# A helical minibinder against the ABCA13 transporter domain

The starting design is a 69-residue, three-helix minibinder that lays its second helix across the ABC transporter domain of human ATP-binding cassette sub-family A member 13 (ABCA13). Nothing here is measured: structures and outcomes alike are computed predictions.

Target sequence: VTLVSVTKEYEGHKAVVQDLSLTFYRDQITALLGTNGAGKTTIISMLTGLHPPTSGTIIINGKNLQTDLSRVRMELGVCPQQDILLDNLTVREHLLLFASIKAPQWTKKELHQQVNQTLQDVDLTQHQHKQTRALSGGLKRKLSLGIAFMGMSRTVVLDEPTSGVDPCSRHSLWDILLKYREGRTIIFTTHHLDEAEALSDRVAVLQHGRLRCCGPPFCLKEAYGQGLRLTLT

Starting design: MTHEELDQRVERILARFRPGMTDFQFDFLEYEVDNALDKIYERGFTPEEFKAFVDYLEEMLEILERKTQ

In silico complex, binder last:
Amino acid sequence: VTLVSVTKEYEGHKAVVQDLSLTFYRDQITALLGTNGAGKTTIISMLTGLHPPTSGTIIINGKNLQTDLSRVRMELGVCPQQDILLDNLTVREHLLLFASIKAPQWTKKELHQQVNQTLQDVDLTQHQHKQTRALSGGLKRKLSLGIAFMGMSRTVVLDEPTSGVDPCSRHSLWDILLKYREGRTIIFTTHHLDEAEALSDRVAVLQHGRLRCCGPPFCLKEAYGQGLRLTLT
Amino acid sequence: MTHEELDQRVERILARFRPGMTDFQFDFLEYEVDNALDKIYERGFTPEEFKAFVDYLEEMLEILERKTQ
Repeated sequence: VTLVSVTKEYEGHKAVVQDLSLTFYRDQITALLGTNGAGKTTIISMLTGLHPPTSGTIIINGKNLQTDLSRVRMELGVCPQQDILLDNLTVREHLLLFASIKAPQWTKKELHQQVNQTLQDVDLTQHQHKQTRALSGGLKRKLSLGIAFMGMSRTVVLDEPTSGVDPCSRHSLWDILLKYREGRTIIFTTHHLDEAEALSDRVAVLQHGRLRCCGPPFCLKEAYGQGLRLTLT
Repeated sequence: MTHEELDQRVERILARFRPGMTDFQFDFLEYEVDNALDKIYERGFTPEEFKAFVDYLEEMLEILERKTQ
């Protein structure tokens, strides 16, 4: 995933993302780190194809997002911050629904096998027959992750995947993301430096819609340990 | 089944999912279904494969409808 000089402006407002050039690598988890309003959600909306950039180019898996939208989306998984779950369906029924949508080529046998694998990967097998209204926030978030990774998702984009989740559940969610890293490009947003440091292979720091720095987490700790943390809080 | 006929049938099925969903939940479902339709068209599914996809969506809809009564 590569952004080349990407700018996004909304009508009547300053550019929310300004001249952003950034690369996300296969087999890596990359954090987009910044405060609310730094441009994180706008970048997610562009990567998912919901909003085109005002200028610049986005390349995903060798395809131009703007000219090959449908082909890019075929291999894209999305975990939005907001609740996507239907209260009256069970955990298993959600996975069956979204698996059938995301992988229409699967036979019923393949579909059930993949749902069982996903239940194991996100540690929800014991909850598979519970309605989602009966789940804790942490368990609901695990289900949303499972949905995002189902099918042939080679690029997965996660908007604040641990937001509103208790500290114990956050660690469980991190372990799931690390399990899914191989063979995928994983991009997630956060405003928590500790999460970016613990989970990510690379961190990209956003401030006022601009890329301030990008690199391994240990380099960020040295750069941010004094002044930048106070600015971001 | 033509591309237009399939789109119309899927749109009618999605409209039956709408009750009891938030705007965001429905928009996300619609986003994923649109991606699925693009995949079906790109791959060139047979009429039987198209029917199987639509029949499965209707099956899941029936499960949802029974649980909201």

Below, target residues are labelled as such, and all others belong to the binder. At one end of helix 2, F28 lies on a hydrophobic patch formed by target V78, P80, I84 and F98. Midway along, V33 and A36 cover target I101, while Y31 and N35 meet target R73. At the far end, E42 pairs with target R71. Helix 3 adds a second strip of contacts, running from F53 on target P104 to K67 on target E93.

## 1. N35W+I63R

With N35W+I63R, this binder is predicted to grip the target far worse than the starting design, our first baseline. N35 originally rests on target R73, and I63, in helix 3, grazes target L89 and E93. The variant has no reliable placement, so its contacts cannot be read. Tryptophan may be too bulky for the middle of helix 2, though the new arginine could also contribute. The baseline stays.

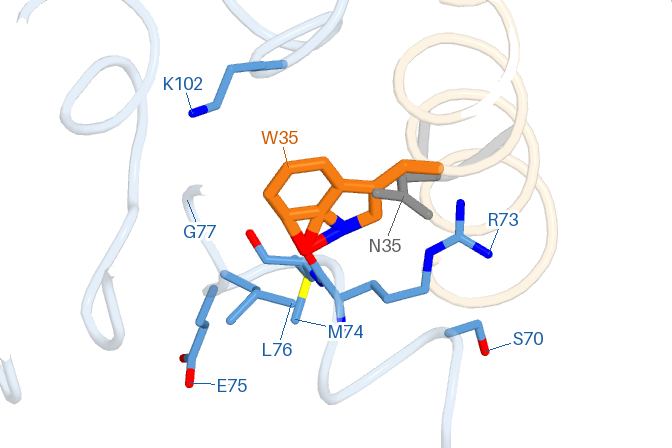
N35W near target S70, R73 and M74, with the old side chain gray, the new one orange and target residues blue. The close-ups each come from a single predicted structure, whose polar contacts are dashed; only those that persist from model to model count as bonds in the text.

## 2. Q25F+N35S

Following Q25F+N35S, the modelled complex shows improved binding. Early in helix 2, Q25 touches target I84 and hydrogen-bonds to the backbone of target L85. F25 trades that bond for broader hydrophobic contact with target I84, L85, L86 and F98. The short S35 adds a hydrogen bond to the backbone of target R73, whose side chain now pairs with D38. Either change could account for the gain, and both enter the baseline.

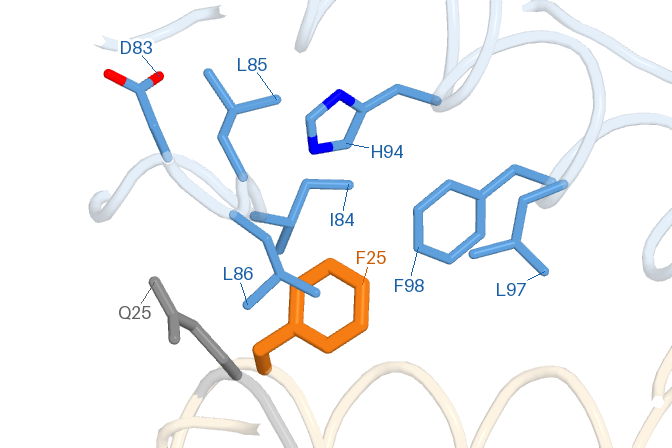
Q25F beside target I84, L85, L86 and F98.

## 3. F25Q+S35N+E42D

With F25Q+S35N+E42D in place, predicted binding is weaker than for the baseline. The two reversions give up the aromatic contact at position 25 and serine's bond to target R73. D42, though shorter than glutamate, keeps the salt bridge to target R71. Undoing the previous gain is a plausible explanation, and none of these changes is kept.

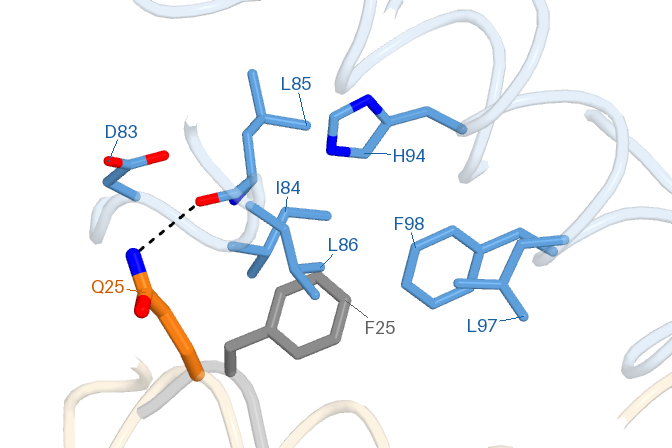
F25Q beside target I84, L85, L86 and F98.

## 4. S35N+E42D+L57F

Computed engagement of the target wanes in the S35N+E42D+L57F variant. N35 still hydrogen-bonds to target R73, but no longer to its backbone, and D38 loses its salt bridge there. D42 retains its charge pairing with target R71 but lies against it less closely. In helix 3, F57 reaches target L97 as well as I101. That extra contact brings no net benefit, and the baseline stands.

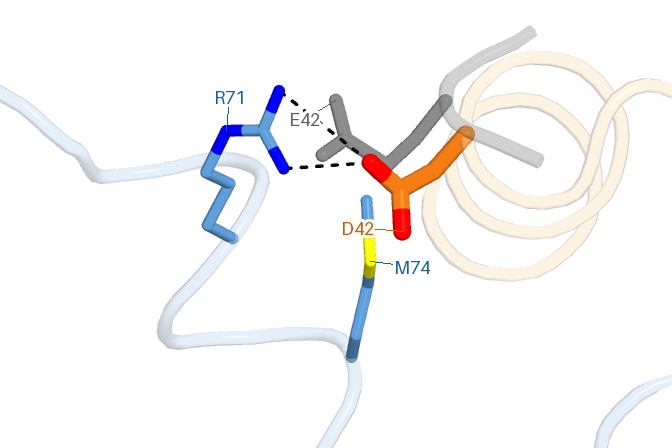
E42D with target R71 and M74.

## 5. F28I+L57F+E59F

Introducing F28I+L57F+E59F greatly decreases predicted affinity. In the baseline, F28 covers the target's hydrophobic patch, L57 touches target I101 and E59 pairs with target K108. No dependable bound arrangement emerges for the variant. Losing the broad F28 ring is a likely cause, although the removed charge or the bulk at position 57 may matter too. All three changes are dropped.

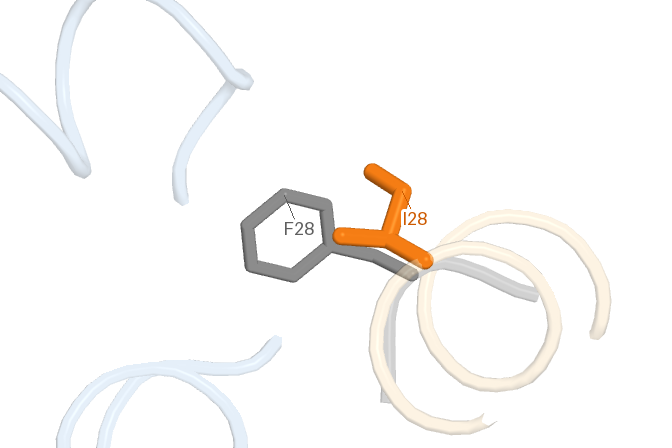
F28I, with the old binder overlaid on the new pose and no target residue near enough to draw.

## 6. T22F+E32M+S35W

Adding T22F+E32M+S35W is expected to make binding much weaker. Beforehand, T22 sits in a loop without a steady partner, E32 lies against target K102 and S35 bonds to target R73. Afterwards the binder's position is uncertain. This second large loss involving W35 suggests limited room there, though neither variant tests tryptophan alone. The baseline is unchanged.

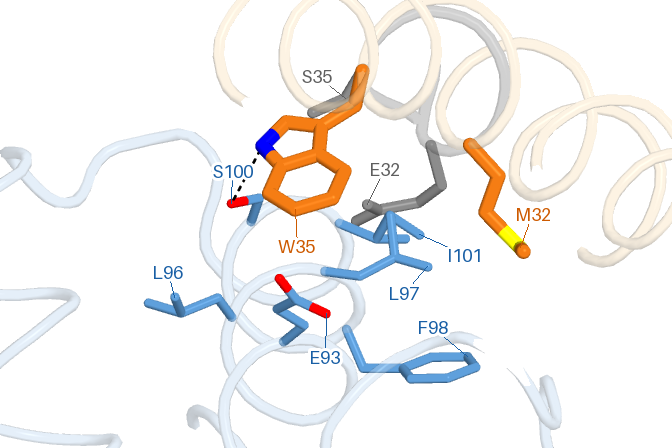
S35W and E32M, with the old binder overlaid on the new pose, near target L97, F98 and I101.

## 7. H3F+F24V

With H3F+F24V, the binder's predicted grip is about the same. Position 3, in helix 1, makes no lasting target contact with either side chain. At the start of helix 2, V24 keeps target Q82 but gives up the ring's contacts with target P80 and I84, while F28 gains target I147. The ring at position 24 appears dispensable, but the variant is not adopted.

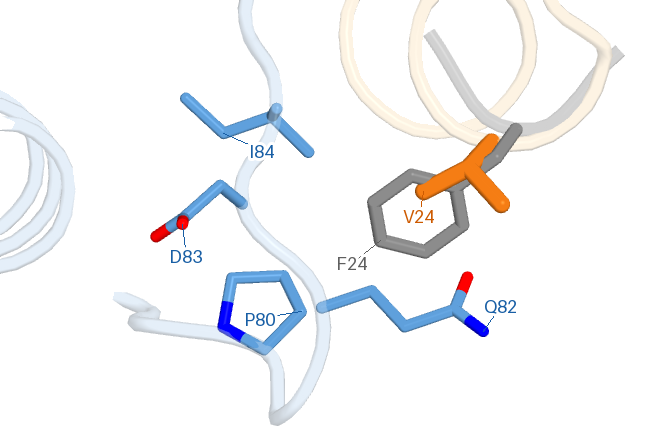
F24V beside target P80, Q82 and I84.

## 8. F24V+F25Q+Y31R

Following F24V+F25Q+Y31R, the complex shows improved binding in the prediction. V24 again touches only target Q82. Q25 recovers its bond to the backbone of target L85 while contacting target I84 and L86, and F28 reaches target I147. R31 loses tyrosine's bond to the backbone of target T48 and puts a positive charge near target R73. That looks unfavorable, so the contacts do not readily explain the gain. All three changes join the baseline.

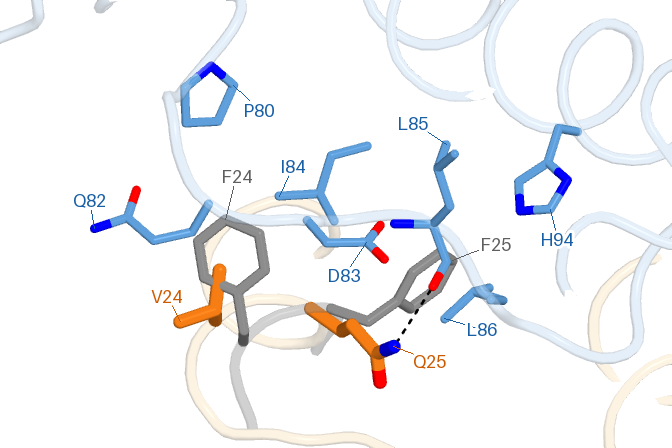
F25Q and F24V with target Q82, I84, L85 and L86.

## 9. S35N+A36G+R43Q

With S35N+A36G+R43Q in place, computed binding is about the same as for the baseline. Along helix 2, N35 touches target R73 without serine's backbone bond, G36 only brushes target I101, and Q43 loses arginine's hydrogen bond to target Q105. R31 is no longer close to target R73, which may offset these losses. Nothing is carried forward.

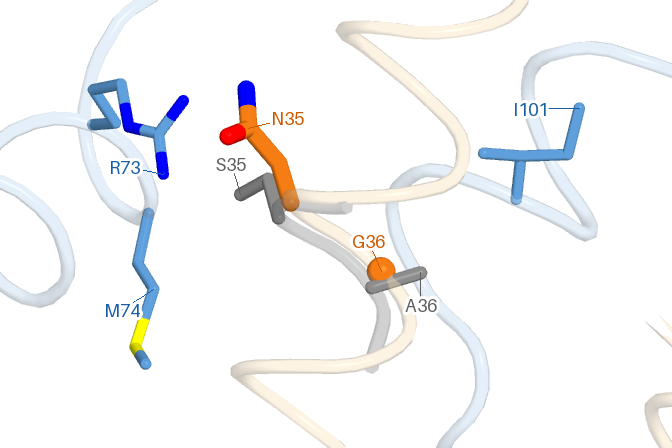
S35N and A36G near target R73, M74 and I101.

## 10. L29H+R31Y+P47V

Predicted engagement of the target falls sharply for L29H+R31Y+P47V. Y31 regains its bond to target T48, and position 47 stays out of the interface. H29 touches target F98, as leucine does, and adds target L86. A polar ring may be costly on this hydrophobic surface, or replacing proline may disturb the start of helix 3. The baseline is retained.

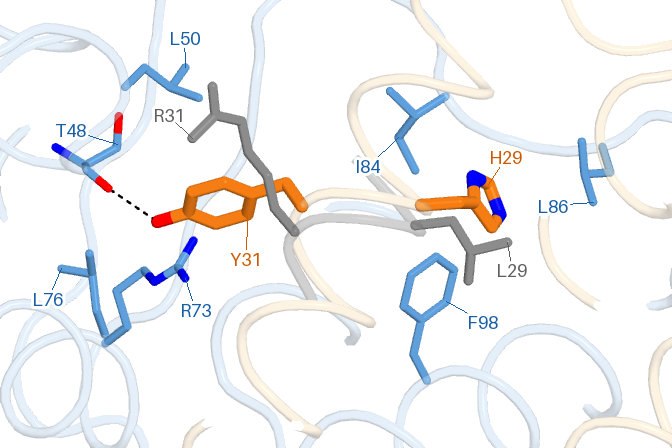
R31Y and L29H with target T48, R73, L86 and F98.

## 11. V24F+R31Y

Introducing V24F+R31Y decreases modelled affinity. Both rings add contacts: F24 with target P80 and I84, and Y31 with target T48, L50 and V78. Meanwhile Q25 loses target L86, F28 loses target I147, and D38 loses its hydrogen bond to target S70. Together the rings may seat helix 2 less well, and neither is kept.

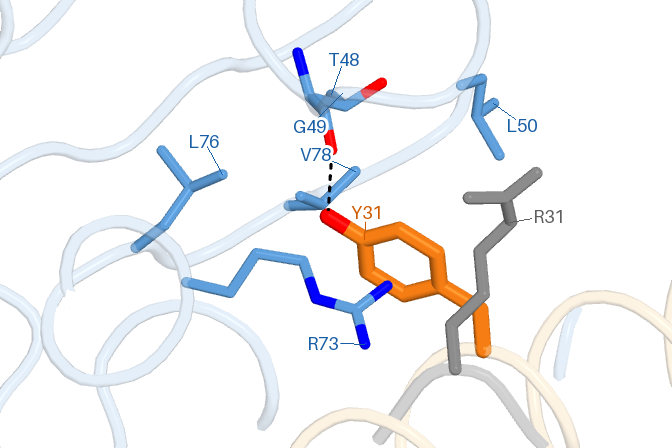
R31Y among target T48, L50, R73 and V78.

## 12. D7E+S35N+D38N

Adding D7E+S35N+D38N is expected to make little difference to binding. Position 7, in helix 1, has no steady partner before or after. N35 gives up the backbone bond to target R73. Neutral N38 still touches target S70 but loses its hydrogen bond there and the salt bridge to target R73. These polar links may be worth little because water competes for them. The baseline stays.

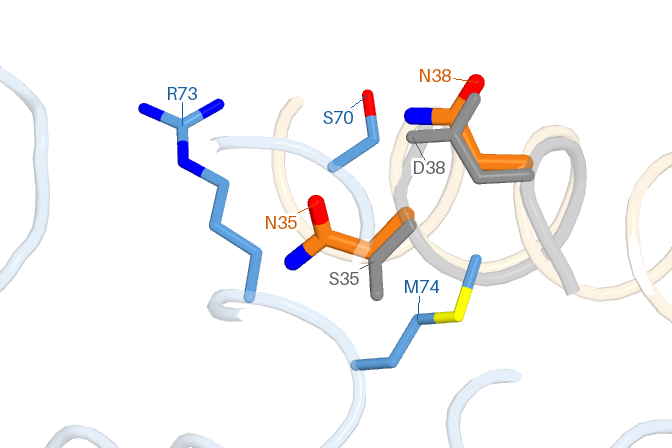
D38N and S35N beside target S70, R73 and M74.

## 13. V24H+V33W+K67V

With V24H+V33W+K67V, this binder is computed to grip far worse. In the baseline, V24 meets target Q82, V33 rests on target I101, and K67 ties the end of helix 3 to target N88 and E93. The variant cannot be placed with confidence. Tryptophan may crowd the interface, and valine cannot replace lysine's salt bridge, but the individual effects are unresolved. The changes are discarded.

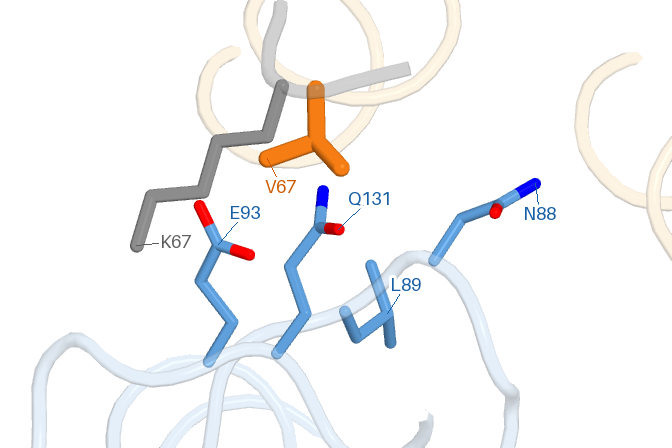
K67V, with the old binder overlaid on the new pose, near target N88, L89 and E93.

## 14. F53W+M60H+K67I

Following F53W+M60H+K67I, the predicted complex shows impaired binding. In helix 3, W53 keeps target P104 and adds a bond to the backbone of target S100. H60 replaces methionine's contact with target E93 and L97 with a polar ring against target L96 and L97. I67 loses all of lysine's contacts. The latter two changes are the likelier liabilities, and the baseline holds.

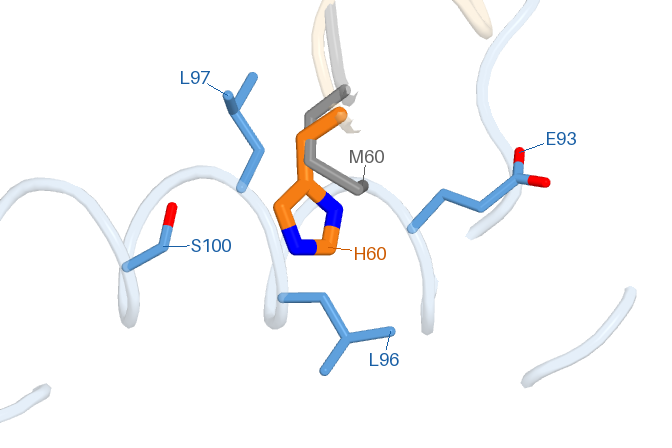
M60H with target E93, L96, L97 and S100.

## 15. R31Y+R43L+T68S

With R31Y+R43L+T68S in place, predicted binding is stronger than for the baseline. Y31 removes the like charge beside target R73, bonds to the backbone of target T48 and contacts target L50 and V78. L43 leans on target Q105 instead of hydrogen-bonding to it, and S68 largely withdraws from target N88. Tyrosine looks helpful, but it also appears in variants 10 and 11, so its accompanying changes evidently matter. This variant becomes the baseline.

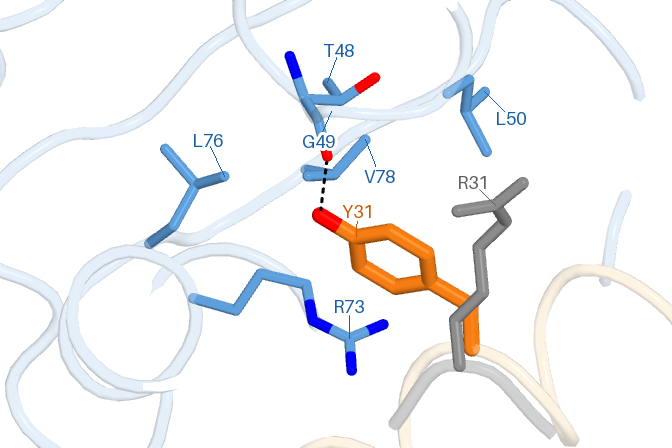
R31Y among target T48, L50, R73 and V78.

## 16. V24F+D38N

Modelled engagement of the target stays about level with V24F+D38N. F24 regains target P80 and I84, while Q25 loses target L86 and F28 loses target I147, suggesting an exchange of contacts. N38 keeps the hydrogen bond to target S70, and D34 takes over the salt bridge to target R73, perhaps compensating. Neither change is adopted.

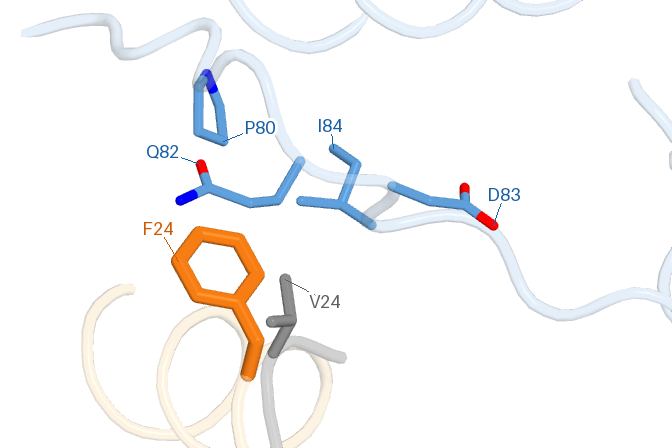
V24F beside target P80, Q82 and I84.

## 17. Y31F+S35N

Introducing Y31F+S35N leaves predicted affinity essentially unchanged. Lacking the hydroxyl, F31 loses target T48 and L50 but stays on target R73 and V78. N35 swaps serine's backbone bond for simple contact with target R73. Neither hydrogen bond seems essential in this setting. The baseline remains.

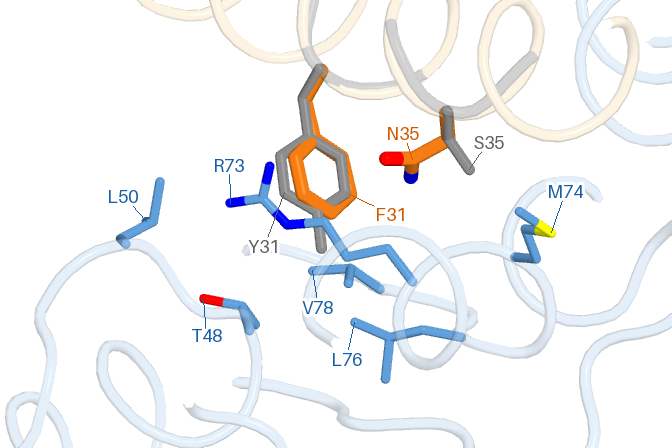
Y31F and S35N with target T48, R73 and V78.

## 18. K39L+E42F+I63Y

Adding K39L+E42F+I63Y is predicted to make binding much weaker. Late in helix 2, L39 keeps nonpolar contacts but cannot reproduce lysine's hydrogen bonds to the backbone of target M74 and K102. F42 stays on target M74 but forfeits the salt bridge to target R71. In helix 3, Y63 adds a hydrogen bond to target E93. The lost polar links plausibly dominate, and the variant is set aside.

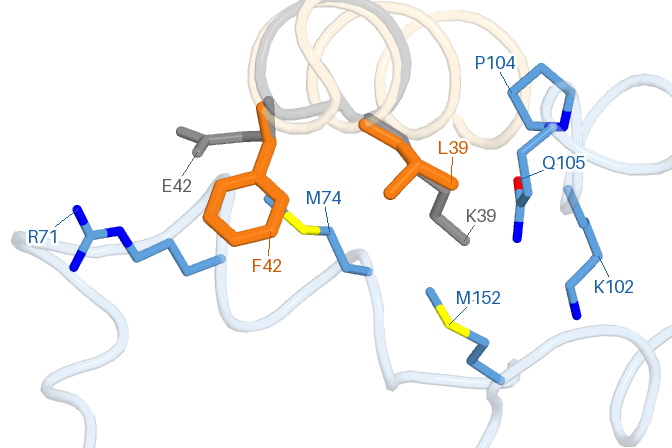
K39L and E42F near target R71, M74, K102 and P104.

## The final design and what the target wants

The best design is variant 15, which differs from the start by F24V+N35S+R43L+T68S and is predicted to bind far better.

Final sequence: MTHEELDQRVERILARFRPGMTDVQFDFLEYEVDSALDKIYELGFTPEEFKAFVDYLEEMLEILERKSQ

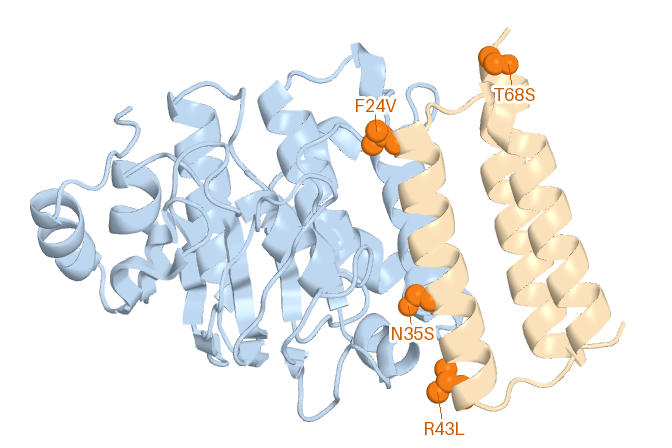
The final complex, with the target pale blue, the binder pale orange and side chains that differ from the start as orange spheres.

The predictions favor a hydrophobic center with polar anchors around it. Because every variant combines changes, preferences at single positions are inferences. Helix 2 carries most of the interface, with aromatic F28 and nonpolar L29 around target F98, and compact residues at 33 and 36 over target I101. Helix 3 extends this surface through L57, M60 and L64. The favored anchors are K39 for the backbone of target M74 and K102, E42 for target R71, and K67 for target E93.

Other positions allow more choice. Valine at 24, glutamine at 25 and tyrosine or phenylalanine at 31 work well together. Position 35 accepts serine or asparagine, and position 38 aspartate or asparagine.

The predictions argue against tryptophan at 33 or 35, a smaller side chain at 28, histidine at 29 or 60, and hydrophobic replacements for the charged anchors at 39, 42 and 67.